The target is an FCH domain-containing protein from Ancylostomatidae.

Target sequence: MRLEDRDCDMRASMASTNDTKKLSSAKQEKAIMHDFEMHVKEIRAQLNEQIRCIGERTETQIAVLQEVDDFFRKRGEAEAEYSRQLEKLAKGIMQRHKAEKNRRDSWTQHAACSAWQQLVDDTKSEAQQRQVKLWILGKFYSFLVDCNNRI

Starting minibinder sequence: MLEVLIKFFIKAQKNLDENPVDEEGLEELKKIFEEILEKENFSPEEAKIFTKYAEKFISIYEEAIKNQ

Predicted complex (target, then binder):
Amino acid sequence: MRLEDRDCDMRASMASTNDTKKLSSAKQEKAIMHDFEMHVKEIRAQLNEQIRCIGERTETQIAVLQEVDDFFRKRGEAEAEYSRQLEKLAKGIMQRHKAEKNRRDSWTQHAACSAWQQLVDDTKSEAQQRQVKLWILGKFYSFLVDCNNRI
Amino acid sequence: MLEVLIKFFIKAQKNLDENPVDEEGLEELKKIFEEILEKENFSPEEAKIFTKYAEKFISIYEEAIKNQ
């Protein structure tokens, strides 16, 4: 069982004010309101400066991201071309060896040929690995750009 | 969130530079996601969003393994 106490009607008993006390209280209330208005002006000025700083930082971040985007896109194009050229070279050697297999029958007995074939195989594998890595990064990047554009 | 995703991209690129594209590289990519989830002070909503992006990146990597 809860008890509620509502005997807090003390503010209604403001019966005893003289003109001097009323005037002093009015001056105090006016000074409080003036001080409040000054604090509000200070807070507004601080908020406006913070908004300006956030805006400037945002523009800088966008500019940096745009330059990073341009650089990595162009770097990816250069790496893709390098990888294509490596693969073309390796496949050309492999195709020539296949086409001349009968003429090259004695080559299989030489360690230099085995080392050469391994180098060619490694070059093709490197080119293909680079192409796969660039494909993955391209997909990652496209997804990140799509996310950024939704902001 | 965008800054965190860019940090992930940089780490993912380094992983791709240093490691082959295979199941071990995929596990290393997953570790990168887990480390980011542990270090970043994500809200539950942010963690859900980051996990969605992580799953997409993992799916892309898995497709690359399948197509090799």
């Amino acid at each position: 069982m809860r008890l509620e106490d509502r005997d807090c009607d003390m503010r209604a008993s403001m019966a005893s004010t003289n003109d001097t006390k009323k005037l002093s209280s009015a001056k105090q209330e006016k000074a409080i309101m003036h001080d409040f208005e000054m604090h509000v002006k200070e807070i507004r000025a601080q908020l406006n400066e913070q908004i300006r700083c956030i805006g400037e930082r945002t523009e800088t971040q966008i500019a940096v991201l745009q330059e990073v985007d341009d650089f990595f896109r162009k770097r990816g194009e250069a790496e893709a071309e390098y990888s294509r050229q490596l693969e073309k070279l390796a496949k050309g050697i492999m195709q020539r060896h296949k086409a001349e297999k009968n003429r090259r029958d004695s080559w299989t007995q030489h360690a230099a040929c085995s080392a050469w074939q391994q180098l060619v195989d490694d070059t093709k594998s490197e080119a293909q690995q680079r192409q796969v890595k660039l494909w993955i990064l391209g997909k990652f990047y496209s997804f990140l750009v799509d996310c950024n554009n939704r902001i | 969130m965008l800054e965190v995703l860019i940090k992930f991209f940089i780490k993912a690129q380094k992983n791709l530079d240093e490691n082959p594209v295979d199941e071990e590289g995929l596990e290393e990519l997953k570790k990168i996601f887990e480390e980011i989830l542990e270090k970043e002070n994500f809200s539950p909503e942010e963690a859900k969003i980051f996990t969605k992006y992580a799953e997409k990146f993992i799916s892309i990597y898995e497709e690359a393994i399948k197509n090799q």

All structures and effects on binding described here are computed predictions, not measurements.

## Mutant 1: positions 63 and 64

The mutant with E to M at position 63 and A to I at position 64 is predicted to bind far worse than the starting design, our first reference. In the binder's third helix, E63 rests against target W135, and A64 against target W135 and I136. The mutant has no reliable bound structure. Isoleucine may overfill a space suited to alanine, though either change could be responsible.

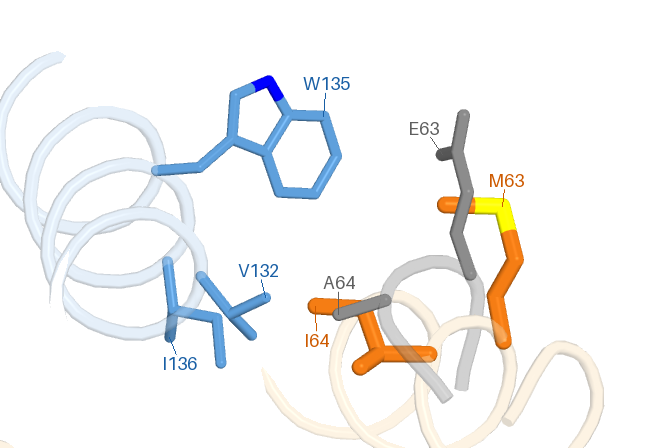
Binder positions 63 (E to M) and 64 (A to I) near target V132, W135 and I136, with old side chains gray, new ones orange and target residues blue. Here and below, any dashes link polar atoms that lie close in one sampled model; a bond that most other predictions lack is treated as absent in the text.

## Mutant 2: positions 6, 29 and 64

Changing I to V at position 6, L to R at position 29 and A to E at position 64 makes predicted binding far weaker, with no trustworthy complex. In the reference, I6 in the first helix meets target L65, while L29 in the second only grazes target F140. Glutamate at 64 would bring bulk and charge against target W135 and I136, and arginine might disturb the binder's core.

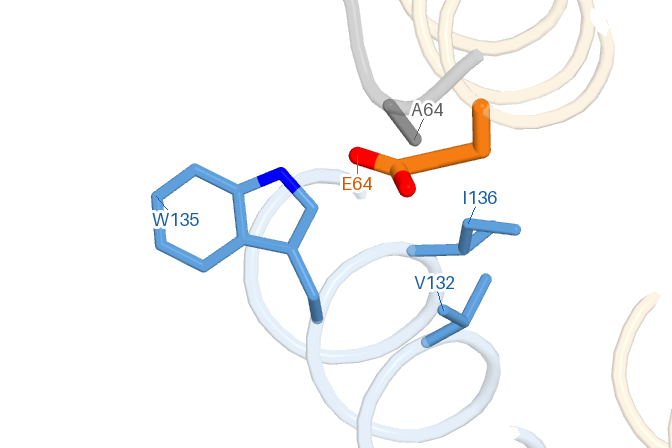
A to E at binder position 64, with target V132, W135 and I136.

## Mutant 3: positions 16 and 60

The thing to know about L to F at position 16 with I to A at position 60 is that the pair weakens the predicted interaction. Binder L16 lies against target K133, I136 and L137, and binder I60 against target W135, I136, K139 and F140. The mutant's placement is uncertain, but a rigid ring could crowd the first site while alanine leaves the second underfilled.

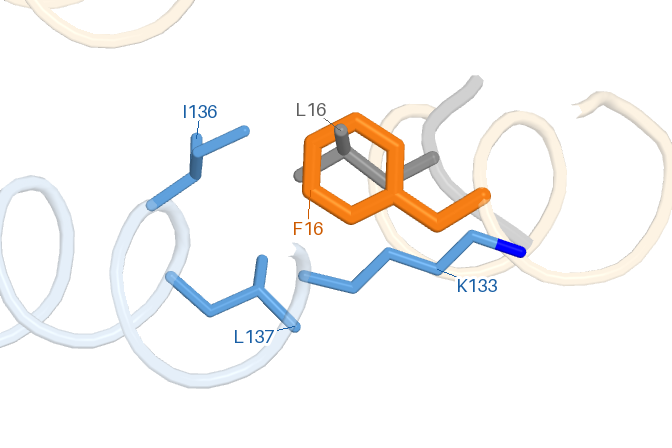
L to F at binder position 16, with target K133, I136 and L137.

## Mutant 4: positions 8 and 52

With F to M at position 8 and K to L at position 52, the binder is predicted to grip the target more tightly, and this mutant becomes the reference. Neither old residue touches the target consistently, nor does L52. M8, however, reaches target F140, perhaps because its flexible chain can settle against the ring. That may explain the gain, although binder N19 and V21 lose contact with target K133.

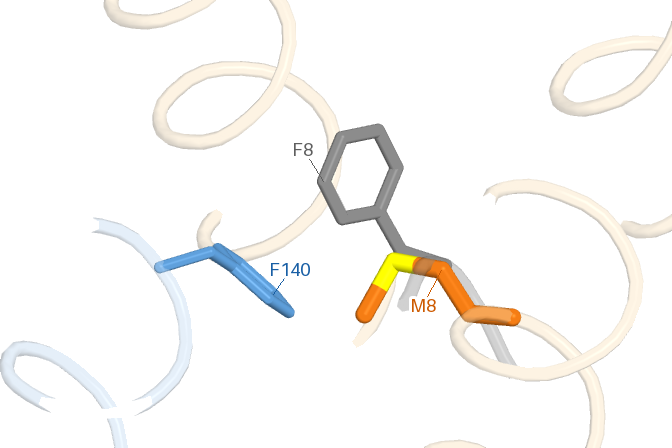
F to M at binder position 8, with target F140.

## Mutant 5: positions 2, 16 and 68

With L to R at position 2, L to A at position 16 and Q to E at position 68, the binder appears in the model to bind less tightly. R2 trades a hydrophobic contact with target L65 for a hydrogen bond to target N148. A16 reaches target I136 but no longer K133 or L137, and position 68 remains marginal. The lost leucine contacts plausibly outweigh the new bond.

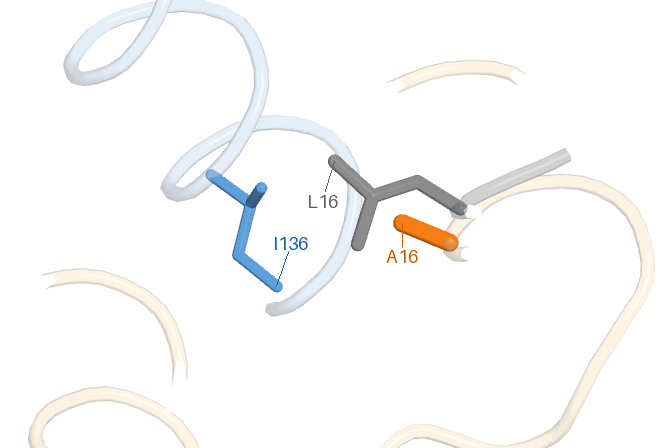
L to A at binder position 16, with target I136 and the old binder overlaid on the new pose.

## Mutant 6: positions 1 and 5

M to N at position 1 and L to S at position 5, when placed in the reference, shift predicted binding favorably, and both are carried forward. Neither old side chain has a lasting target contact. N1 now brushes target N148, and S5 brushes target L144 and N148. Binder F9 also gains target Y141, and binder V21 regains target K133. Smaller, polar residues may let the first helix seat better.

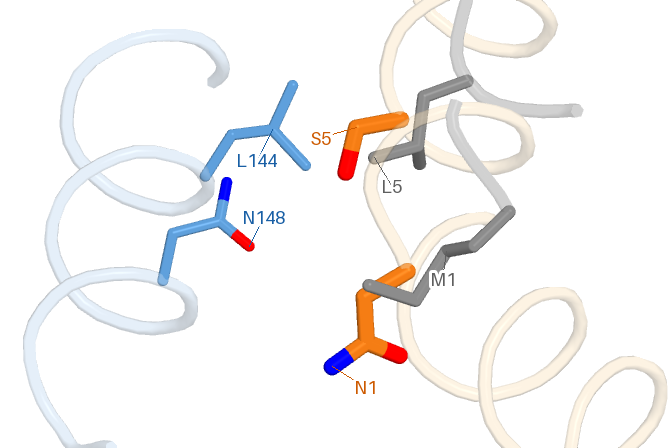
M to N at binder position 1 and L to S at position 5, with target L144 and N148.

## Mutant 7: positions 9 and 56

The mutant with F to L at position 9 and K to M at position 56 is expected to bind about equally well, so the reference stands. L9 keeps the phenylalanine's contacts with target F72, F140, Y141 and L144, losing L137. M56 leans on target F143 as lysine does. Both replacements seem to supply enough nonpolar surface.

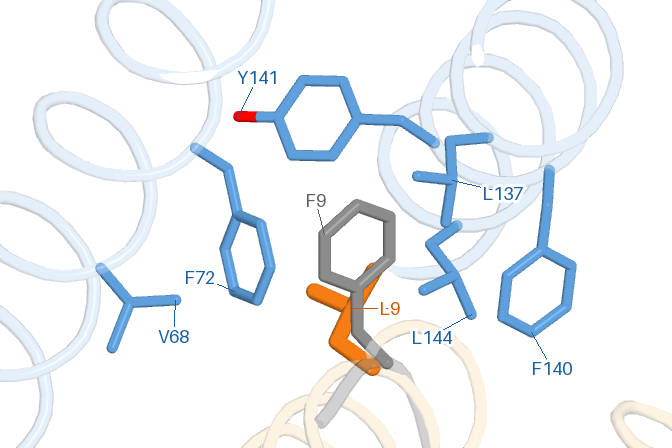
F to L at binder position 9, with target V68, F72, L137, F140, Y141 and L144.

## Mutant 8: positions 2, 16 and 21

Changing L to M at position 2, L to V at position 16 and V to M at position 21 makes predicted binding weaker. M2 exchanges target Q61 for N148 while keeping L65. The shorter V16 loses target I136. In the loop after the first helix, M21 loses valine's contact with target V132 and its backbone hydrogen bond to target Q129. A looser fit around this loop is a plausible cause.

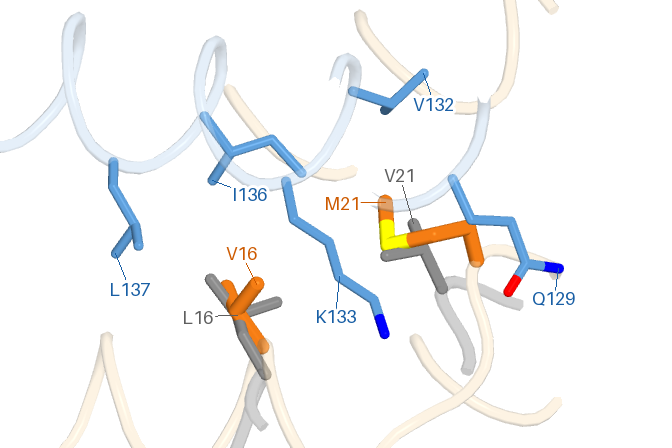
L to V at binder position 16 and V to M at position 21, with target Q129, V132, K133, I136 and L137.

## Mutant 9: positions 9, 10 and 56

Together, F to E at position 9, I to V at position 10 and K to Q at position 56 leave the predicted interaction about the same, and none is kept. V10 and Q56 preserve contacts with target F72 and F143, respectively. E9 retains only F140 from the target's hydrophobic patch and sits near the like charge of target D69. The contacts do not explain why this costs so little.

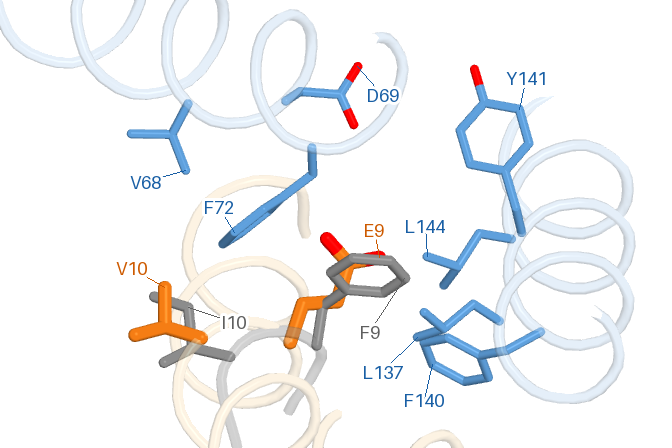
F to E at binder position 9 and I to V at position 10, with target residues including D69, F72 and F140.

## Mutant 10: positions 21, 57 and 63

The form with V to E at position 21, F to Y at position 57 and E to A at position 63 is predicted to grip far less tightly, and no dependable complex emerges. Glutamate puts a charge where valine nestles against target V132, K133 and I136. Tyrosine adds a hydroxyl near target I136 and F140, and alanine offers target W135 less surface. Any of these could contribute.

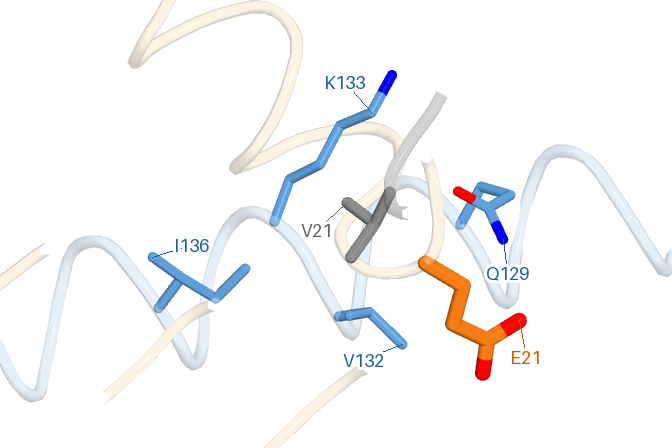
V to E at binder position 21, overlaid on the reference pose, with target Q129, V132, K133 and I136.

## Mutant 11: positions 1 and 8

With N to S at position 1 and M to E at position 8, the binder appears in the model to bind far less tightly, and it cannot be placed with confidence. N1 only skims target N148, so suspicion falls on position 8, where a carboxylate would be a poor substitute for methionine against target F140.

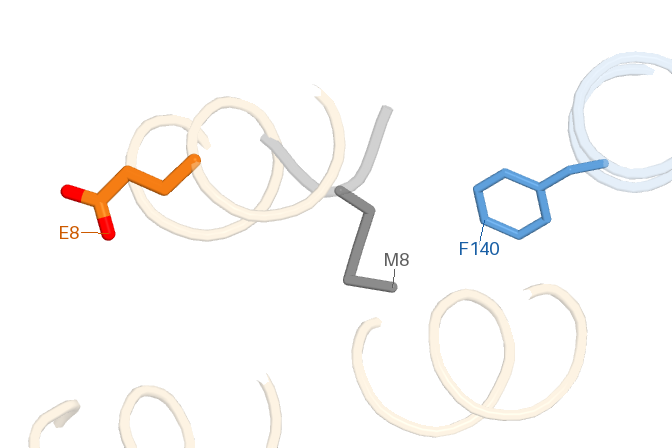
M to E at binder position 8, overlaid on the reference pose, with target F140.

## Mutant 12: positions 16 and 19

L to M at position 16 and N to Q at position 19 leave predicted binding roughly where it is, and the reference stays. M16 reproduces leucine's contacts with target K133, I136 and L137, including the backbone hydrogen bond to K133. Methionine's similar size and nonpolar character probably suit the site. Q19 turns a faint contact with target K133 into a backbone hydrogen bond, without evident benefit.

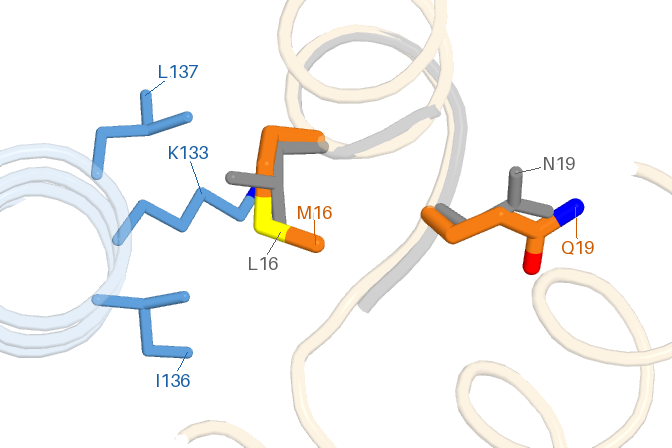
L to M at binder position 16 and N to Q at position 19, with target K133, I136 and L137.

## Mutant 13: positions 16 and 53

The mutant with L to E at position 16 and Y to M at position 53 is predicted to bind worse. E16 keeps target K133 and L137 but loses I136, and forms no salt bridge with the lysine. M53 keeps tyrosine's contacts with target F140 and L144 but gives up F143 and C147. Thinner coverage at either site could account for the decline.

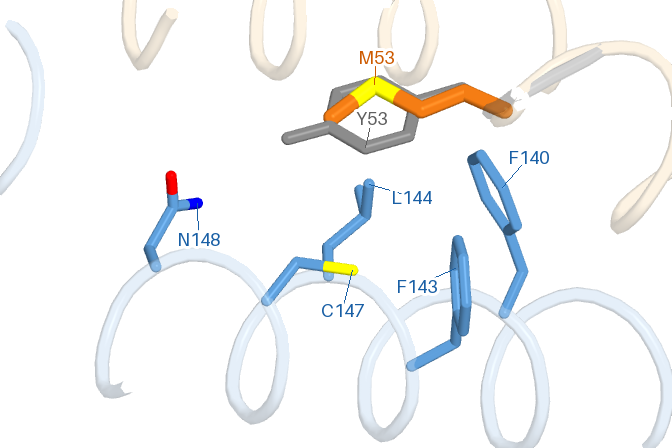
Y to M at binder position 53, with target F140, F143, L144, C147 and N148.

## Mutant 14: positions 64 and 68

Changing A to Y at position 64 and Q to A at position 68 makes predicted binding far weaker, leaving the bound arrangement unresolved. Binder Q68 has only glancing contact with target Q129 and V132. Position 64 is the likelier cause: isoleucine, glutamate and now tyrosine all accompany large losses, suggesting little room beside target W135 and I136.

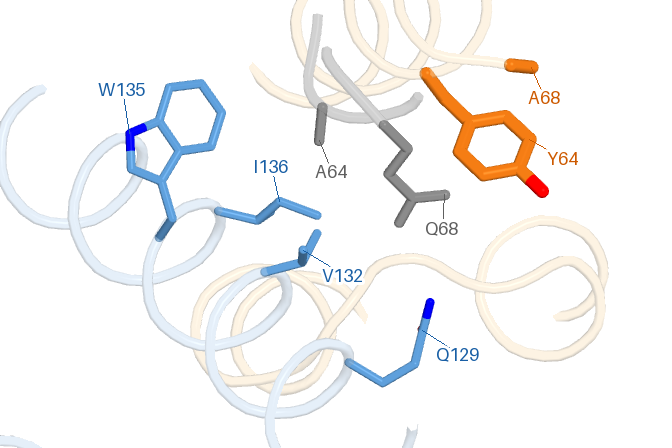
A to Y at binder position 64 and Q to A at position 68, overlaid on the reference pose, with target Q129, V132, W135 and I136.

## Mutant 15: positions 20 and 21

The thing to know about P to L at position 20 with V to E at position 21 is that the pair greatly weakens the predicted interaction. No convincing complex forms. Binder P20 hardly meets target Q129, but may stiffen the loop. Glutamate at 21 again accompanies a large loss, suggesting that target V132 and I136 favor a nonpolar neighbor.

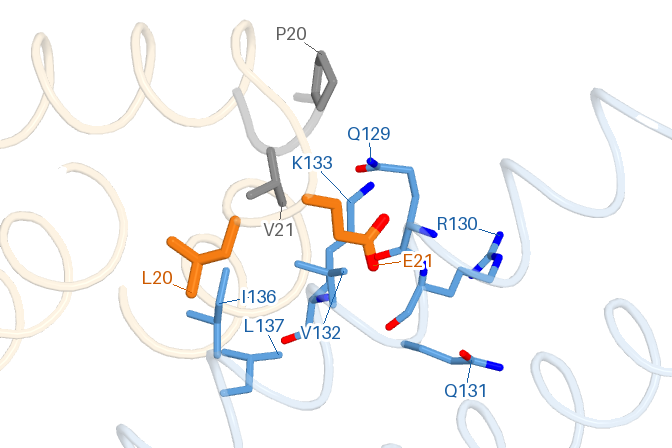
P to L at binder position 20 and V to E at position 21, overlaid on the reference pose, with target Q129 through K133, I136 and L137.

## Mutant 16: positions 56 and 57

The form with K to M at position 56 and F to V at position 57 is predicted to grip far less tightly. M56 still meets target F143 and was tolerated in mutant 7, which points to position 57. V57 keeps target F140 but loses I136, and binder Y53 slips off target F140. Valine may be too short here, and its branching near the backbone suits helices poorly.

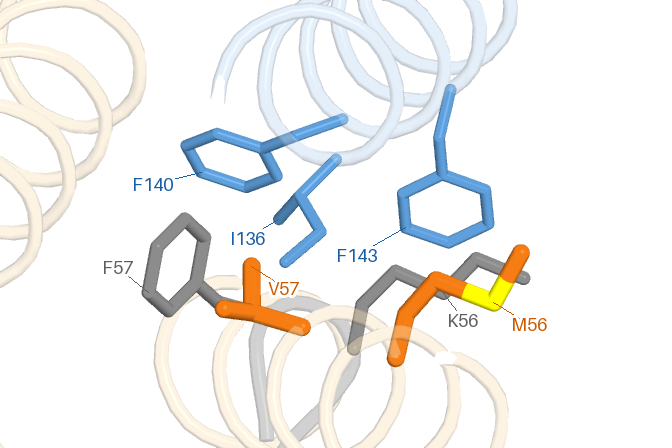
K to M at binder position 56 and F to V at position 57, with target I136, F140 and F143.

## Mutant 17: positions 19 and 56

With N to Y at position 19 and K to T at position 56, the binder appears in the model to bind about as tightly, and neither change is kept. Y19, like asparagine, only grazes target K133. T56 maintains the contact with target F143, so lysine's charge seems dispensable.

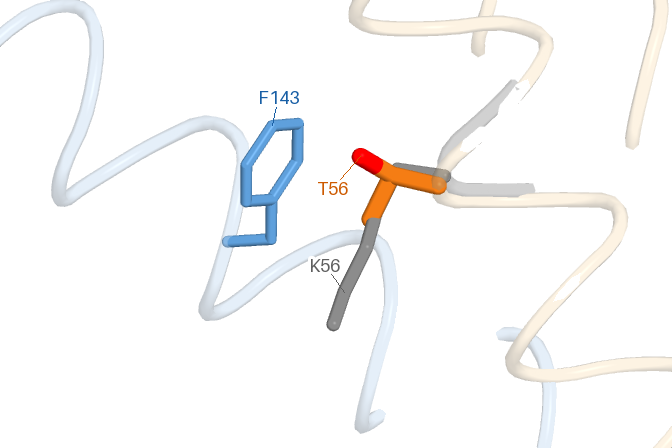
K to T at binder position 56, with target F143.

## Mutant 18: positions 7, 53 and 57

K to F at position 7, Y to Q at position 53 and F to L at position 57 shift predicted binding favorably, giving a new reference. Position 7 stays clear of the target. Q53 keeps target F140, F143 and L144 but loses C147. L57 keeps target F140 and loses I136, just as valine does, so that loss alone cannot explain mutant 16; leucine's extra length and helix preference may matter. Binder S5 and I6 gain target L144 and V68, respectively, hinting that slimmer side chains let the helices settle differently. No single change can be credited.

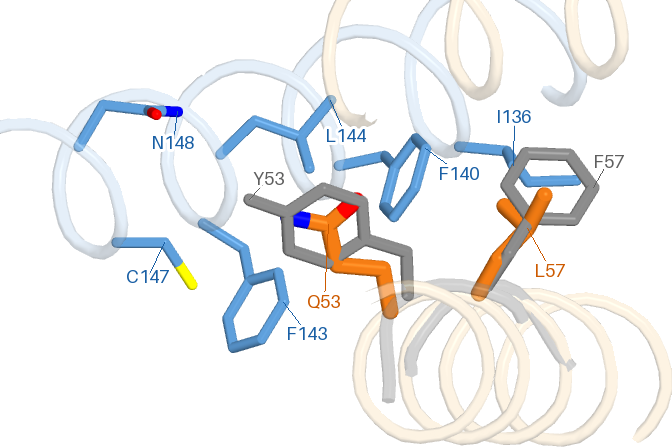
Y to Q at binder position 53 and F to L at position 57, with target I136, F140, F143, L144, C147 and N148.

## Mutant 19: positions 2 and 13

The mutant with L to P at position 2 and Q to M at position 13 is expected to bind worse. P2 loses leucine's contact with target L65 and its backbone hydrogen bond to target N148, which it now only brushes. M13 leaves target F72 and R75 for L137. Binder I6 and I10 also lose target V68 and F72, suggesting that the first helix pulls away from this side of the site.

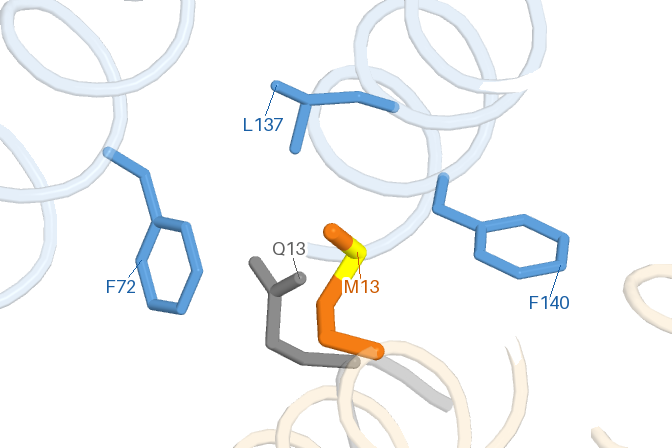
Q to M at binder position 13, with target F72, L137 and F140 and the old binder overlaid on the new pose.

## What this target wants

The best design is mutant 18, which also carries the changes from mutants 4 and 6. It has a confidently modelled interface and is predicted to bind far better than the starting design.

Final sequence: NLEVSIFMFIKAQKNLDENPVDEEGLEELKKIFEEILEKENFSPEEAKIFTLQAEKLISIYEEAIKNQ

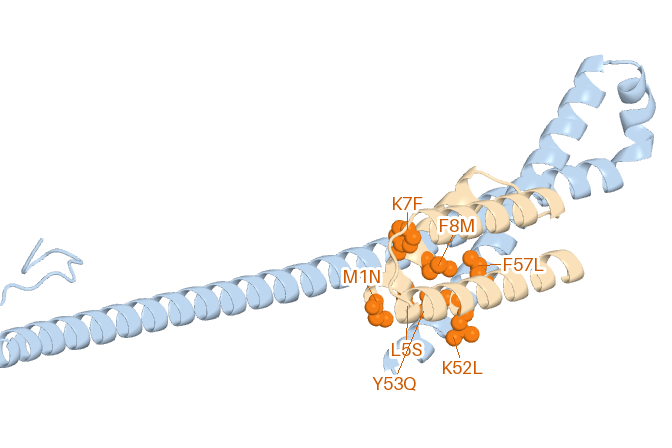
The final complex, with the target pale blue, the binder pale orange and side chains that differ from the start as orange spheres.

The predictions favor a mostly hydrophobic face built from the binder's first and third helices, though combined changes make each position's preference an inference. In the first helix, they favor leucine at 2 against target L65, a small polar residue at 5 near target N148, methionine at 8 against target F140, and leucine or methionine at 16 against target K133, I136 and L137. Compact, nonpolar V21 extends that surface from the loop. Among the polar contacts, binder E3 hydrogen-bonds to target Q61, Q13 lies against target F72 and R75, and D17 forms a salt bridge with target R75.

In the third helix, the predictions favor Q53 together with L57 beside target F140, with I60 and a small A64 against target W135 and I136. Binder positions 19 and 56 tolerate variety, as does 9 despite its broad contact. The changes to avoid, by these predictions, are bulk at 64, negative charge at 8, 16 or 21, short or aromatic side chains at 16, valine or tyrosine at 57, and replacing the leucine at 2.